# Interface mutations in a minibinder designed against a Dyadobacter DinB family protein

The target is a DinB family protein from Dyadobacter, and the sequence used here may represent one domain of it. The site combines a helix near its N-terminus with a largely hydrophobic helix and flanking loops near its C-terminus. The binder is an 87-residue helical minibinder.

Target sequence: MKEYFHRLFSFNDWANKSIIGCLIENNVRHEQIIKLTSHLLHAQHNWYKRLVNQQNDTPVWEVLPLEQMLAYSDKNTQQWLNYLQLHDENDFKRVISYFNLKGLHCSNEIQDILTHVVNHSTYHRGQVALFIREHGFAPPSTDQIMYATLFSKTFE

Starting binder sequence: SDDDEDELREFEREIEELFEEARNAPNKNSEELRRLYWRAMALLVRIVESMWEEEDPRQIRAKRRLARRLRRLARELEARIEAAESS

Backbone model:
């Protein structure tokens, strides 16, 4: 489970950076694209803050400058990978409580939060990829099975 | 067939272009190295997708060789980026 989540977050990092790299290479600054890409990065950060019981001050729809996105994405991933390194399977089964953005009390197992962080990013990357294509650019493929293929020991 | 051979030649041309640009890129310019890294990753994905659609074993083997070369370039670029940003 720990190794699986570590690989899943490594996939998520590769996928997010592939999208951001596409935006940088093509100088794509369309409002919809920047807003959605900012959102998936903020959501990942805010979930980490909830997990470590810190106050969450970042609005999830705040726009990031494109120039800051790679560094922000990398910081987000390093925080999650460090968390995964320091915890084990029993920690992942524990339930945490938090207040959602509407002020409602919520409780979830940590392993469901880990899965949600990656699935949420995958959902929004799909939206971003669609908008990249609609604006005349070729979005990168960021499927999980592609990542698994590229970084498989048998690939080398 | 002829379309497969044209695609393979196009991949080869793109790979050689990336190798040349990587060779000419300054080690201290981590921004340029990162752009090359993600261009290499994008091309690698396209080659693997082409392999998945391919039925000719000779074409599959050729594309696999290109993908392996490109992955080694990406690893080299990653190491250069790490070195540039650590100093």

All structures and outcomes described here are computed predictions, and none has been measured.

In the starting model, binder helix 2 supplies most of the interface. Its W38 rests against target W14, K17 and S18, while its M41, L44, V45, V48, E49 and W52 meet the target's C-terminal region between S141 and F155. From binder helix 3, R71 hydrogen-bonds to the backbone of target L150. Each variant is compared with its parent, the best design at that point, and all mutations are in the binder.

## Helix 2 and the target's C-terminal region

The mutation M41->Y lowers predicted affinity. In the parent, binder M41 lies against target F151, whereas the variant cannot be placed on the target with confidence. Methionine is slender and flexible, and a rigid ring ending in a hydroxyl may fit this nonpolar surface less well.

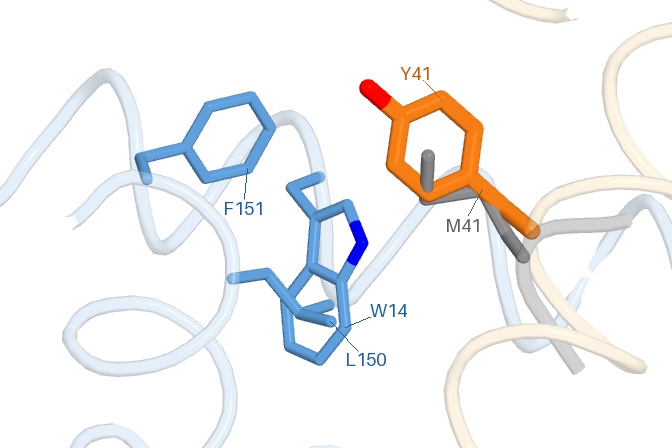
The M41->Y mutation, with the old side chain in gray, the new one in orange, and target W14, L150 and F151 in blue. Dashes in these pictures mark polar contacts in a single prediction; the text follows the consensus of the predictions, so the two can differ.

Together, L44->Y and V48->A are strongly disfavored by the calculation. Binder L44 originally contacts target L150 and F155, and binder V48 contacts target M146 and F155. The variant has no reliable binding mode. Tyrosine could crowd one part of this hydrophobic patch while alanine leaves a gap in another, but their effects cannot be separated.

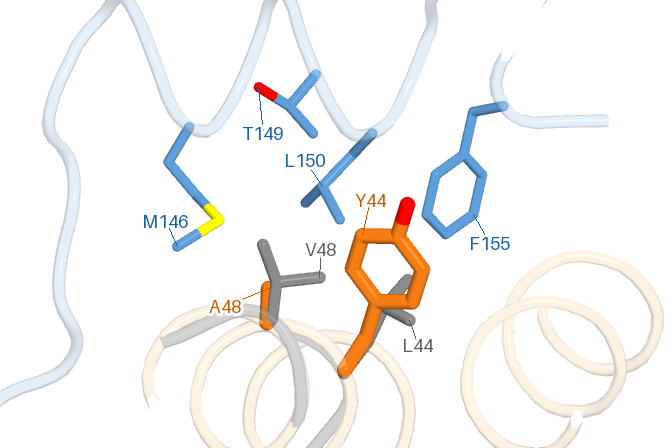
L44->Y and V48->A, with the variant laid onto the parent's pose beside target M146, T149, L150 and F155.

With L33->F, predicted affinity is essentially unchanged, and the parent is kept. Although the position belongs to helix 2, neither leucine nor phenylalanine makes a persistent contact with the target, so the added ring appears to contribute nothing to the interface.

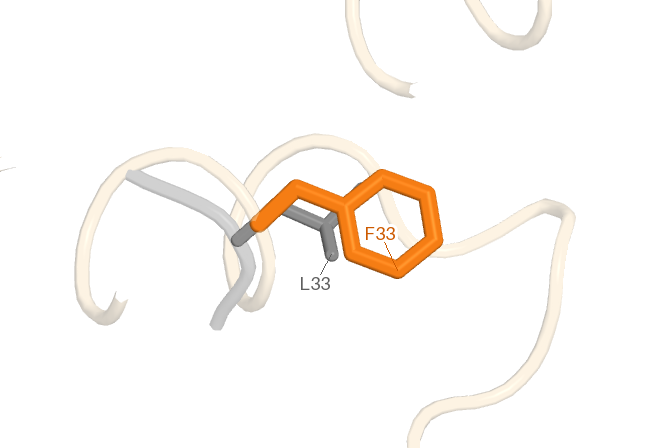
L33->F, with no target residue near enough to be drawn.

E49->Q is about neutral in the calculation and is not carried forward. The binder glutamate hydrogen-bonds to target S141 and leans on target M146, and glutamine keeps only the M146 contact. This suggests that neither the negative charge nor that hydrogen bond is essential when a side chain of similar shape remains.

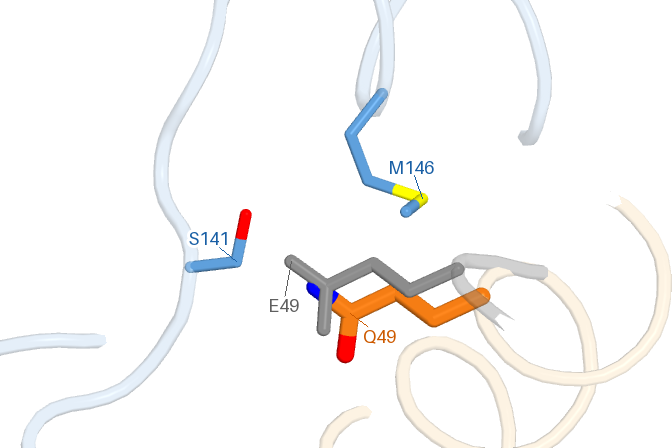
E49->Q next to target S141 and M146.

Combining L44->F with R68->N is expected to hurt binding. In the parent, binder L44 sits against target L150 and F155, while binder R68, on helix 3, only grazes target F155 and E156. The variant's placement is too uncertain to assign contacts. A flat ring may fit poorly where the branched leucine sat, although the loss of the arginine could also matter.

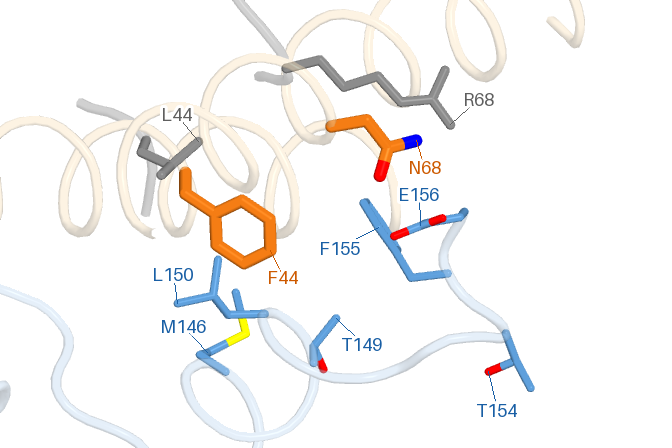
L44->F and R68->N, with target residues including L150, F155 and E156.

Predicted affinity falls sharply when R34->F is paired with L44->W. Binder R34 has no stable target partner in this parent, whereas L44 is seated on target L150 and F155, and no dependable complex emerges for the variant. Crowding by the bulky indole is a plausible cause, in line with the other aromatic replacements of L44, but each of these comes with a second mutation.

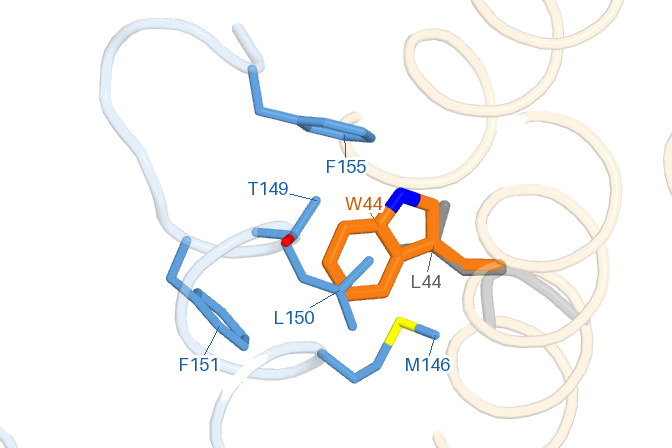
L44->W, with the variant superimposed on the parent's pose near target M146, T149, L150, F151 and F155.

## Helix 2 and the target's N-terminal helix

The calculation disfavors W38->E. The binder tryptophan spreads across target W14, K17 and S18, and with glutamate in its place the binder's position becomes uncertain. Glutamate could in principle pair with target K17, but it probably cannot replace the broad nonpolar face that an indole offers to another ring and to the lysine's carbon chain.

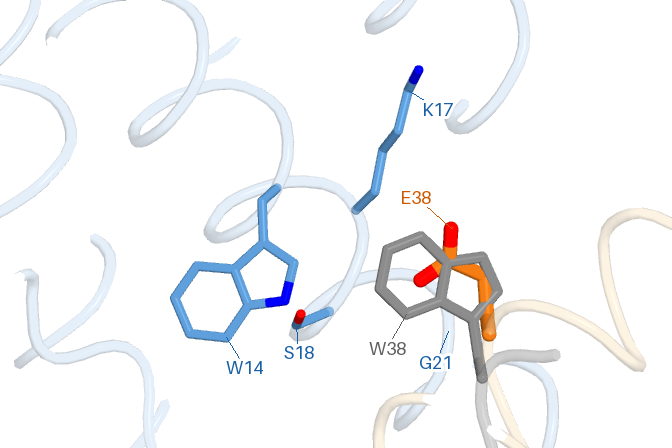
W38->E opposite target W14, K17, S18 and G21.

The mutation E31->F raises predicted affinity, and this variant becomes the parent. Binder E31 has no consistent contact with the target, whereas the phenylalanine reaches target I24 and E67. Nearby, binder R34 now touches target L70 and forms a salt bridge with target D74, though it also approaches the like charge of target K17. The ring seems to extend the interface by covering nonpolar surface and helping this end of helix 2 settle onto the target.

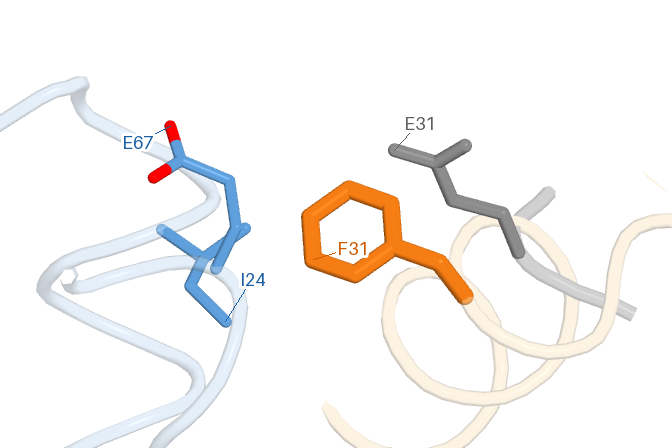
E31->F beside target I24 and E67.

R35->K together with L44->A is expected to hurt binding severely. In the new parent, binder R35 contacts target I24 and forms a salt bridge with target E25, and lysine retains only the I24 contact. Alanine at binder position 44 still touches target L150, as leucine does, but has much less surface to offer.

Elsewhere, binder F31 loses target E67, binder R39 loses its salt bridge to target E25, and binder V45 trades target M146 for W14. New contacts from binder M41 to target F151 and from binder V48 to target T149 evidently do not compensate. Weaker charge pairing and thinner hydrophobic packing could both contribute.

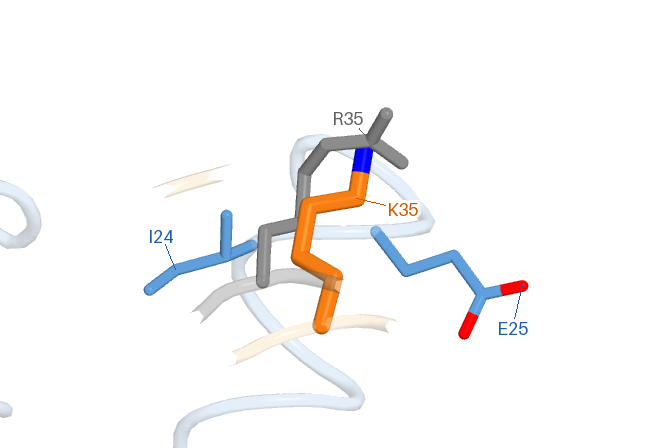
R35->K alongside target I24 and E25.

The pair R34->K and R68->E is favored by the calculation, and both mutations are carried forward. Binder K34 keeps the contact with target L70, giving up both the salt bridge to target D74 and the close approach to target K17. Binder R68 only brushes target E156, and the glutamate replacing it has no lasting contact. Binder V45 also gains target W14. Relief of repulsion near K17 is one possible explanation, but neither mutation is tested alone.

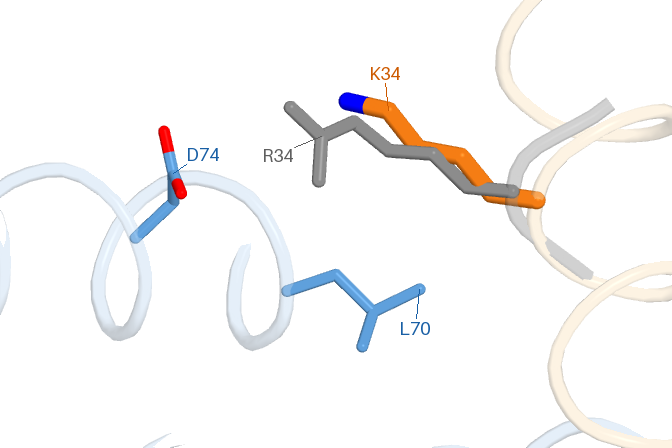
R34->K near target L70 and D74.

## The central patch and the flanking binder helices

V45->Y causes a large fall in predicted affinity. The parent's valine is tucked among target W14, S141 and M146, and the tyrosine variant finds no well-defined pose. The space there probably accommodates a compact side chain but not a long aromatic one.

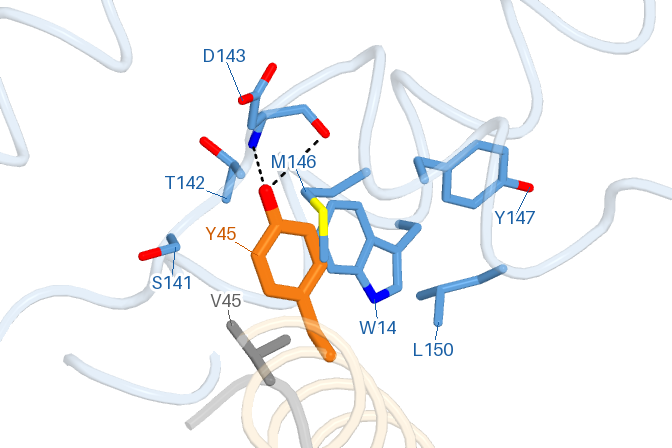
V45->Y among target residues including W14, S141, M146 and L150.

A74->L is expected to help binding and is retained in the parent. Neither alanine nor leucine at this helix 3 position steadily touches the target, and the one change at the interface is that binder V45 loses target W14. The contacts do not explain the gain. Better packing within the binder is possible but remains conjecture.

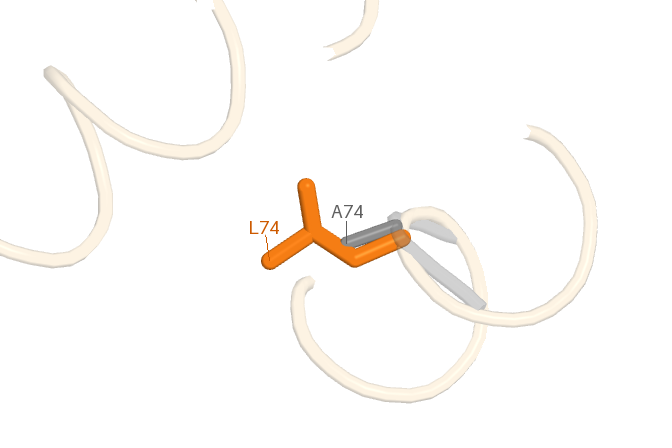
A74->L, with no target residue within drawing distance.

Predicted affinity holds about level with E7->L and V45->T, so the parent stands. Position 7, on binder helix 1, engages the target with neither side chain. At binder position 45, threonine keeps target M146 but loses S141, while binder M41 picks up target F151 and binder V48 picks up target L150. Threonine has nearly the size and branching of valine, which may be why it appears tolerated where tyrosine is not.

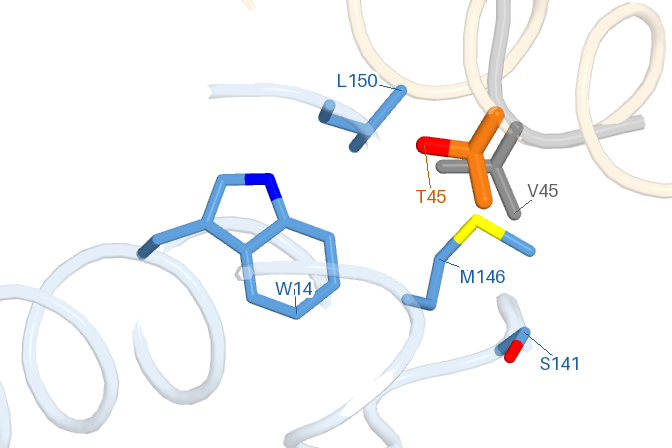
V45->T with target W14, S141, M146 and L150.

The calculation heavily disfavors V48->P. Binder V48 bridges target M146 and F155, and no trustworthy placement is obtained once it is replaced. Proline lacks the backbone amide hydrogen needed for helical hydrogen bonding, so it likely distorts helix 2 as well as altering the local packing.

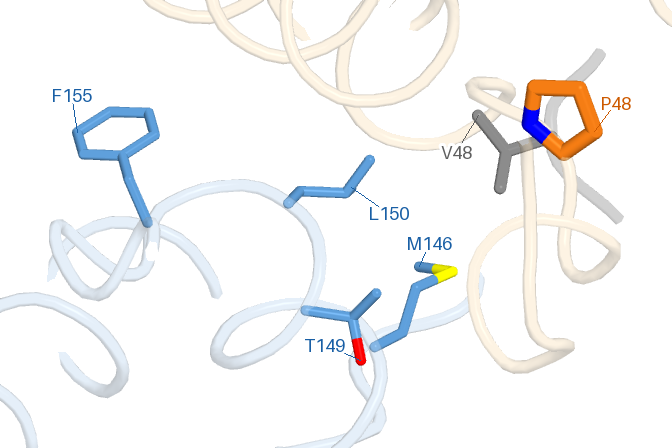
V48->P facing target M146, T149, L150 and F155.

E20->R with S86->A makes no appreciable difference to predicted affinity, and neither is kept. These binder positions, on helix 1 and at the end of helix 3, lack regular target contacts before and after mutation, consistent with the small effect of even a charge reversal.

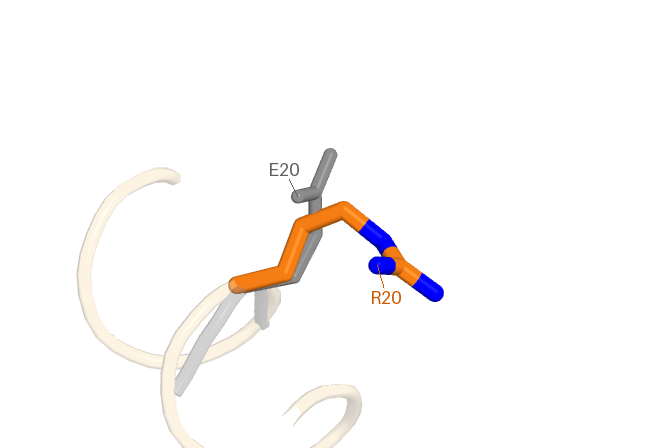
E20->R, with no target residue close enough to appear.

## The resulting interface

The best design carries E31->F, R34->K, R68->E and A74->L. The calculation favors it by a wide margin over the starting binder, and its interface is modelled with confidence.

Final binder sequence: SDDDEDELREFEREIEELFEEARNAPNKNSFELKRLYWRAMALLVRIVESMWEEEDPRQIRAKRRLAERLRRLLRELEARIEAAESS

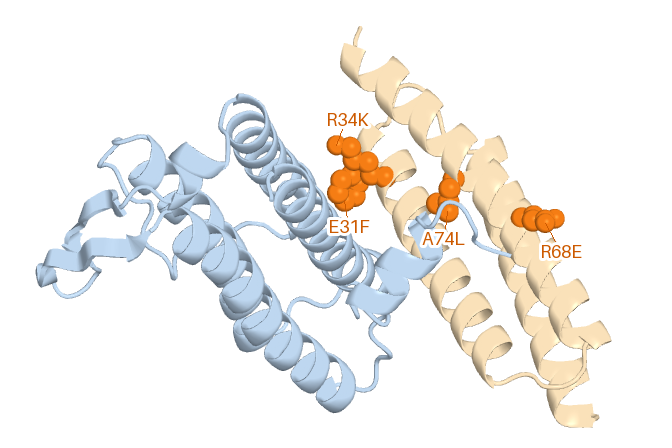
The whole final complex, with the target in pale blue, the binder in pale orange, and the side chains that differ from the start as orange spheres.

The predictions favor a binder that lays one continuous helix across both parts of the site. On one side, they favor aromatic residues: binder W38 over target W14, K17, S18 and L70, and binder F31 against target I24 and E67. Binder R35 and R39 supply positive partners for target E25, and binder K34, introduced together with E68, rests on target L70.

Toward the target's C-terminal region, the preference is for nonpolar side chains of modest size. Binder M41 meets target W14, and binder L44, V45 and V48 between them cover target S141, M146, L150 and F155. Around this patch, binder W52 contacts target M146 and T149, and binder R71 hydrogen-bonds to the target L150 backbone, though neither is varied here. Threonine at binder position 45 and glutamine at 49 appear acceptable.

The calculations argue against tyrosine at binder positions 41 and 45, glutamate in place of W38, and proline within the contact helix. They also suggest keeping leucine at 44, since every variant with a larger or smaller residue there is disfavored, albeit always alongside a second mutation. Added aromatic bulk is favored at the rim, where it reaches new target surface, and is best avoided in the already occupied center.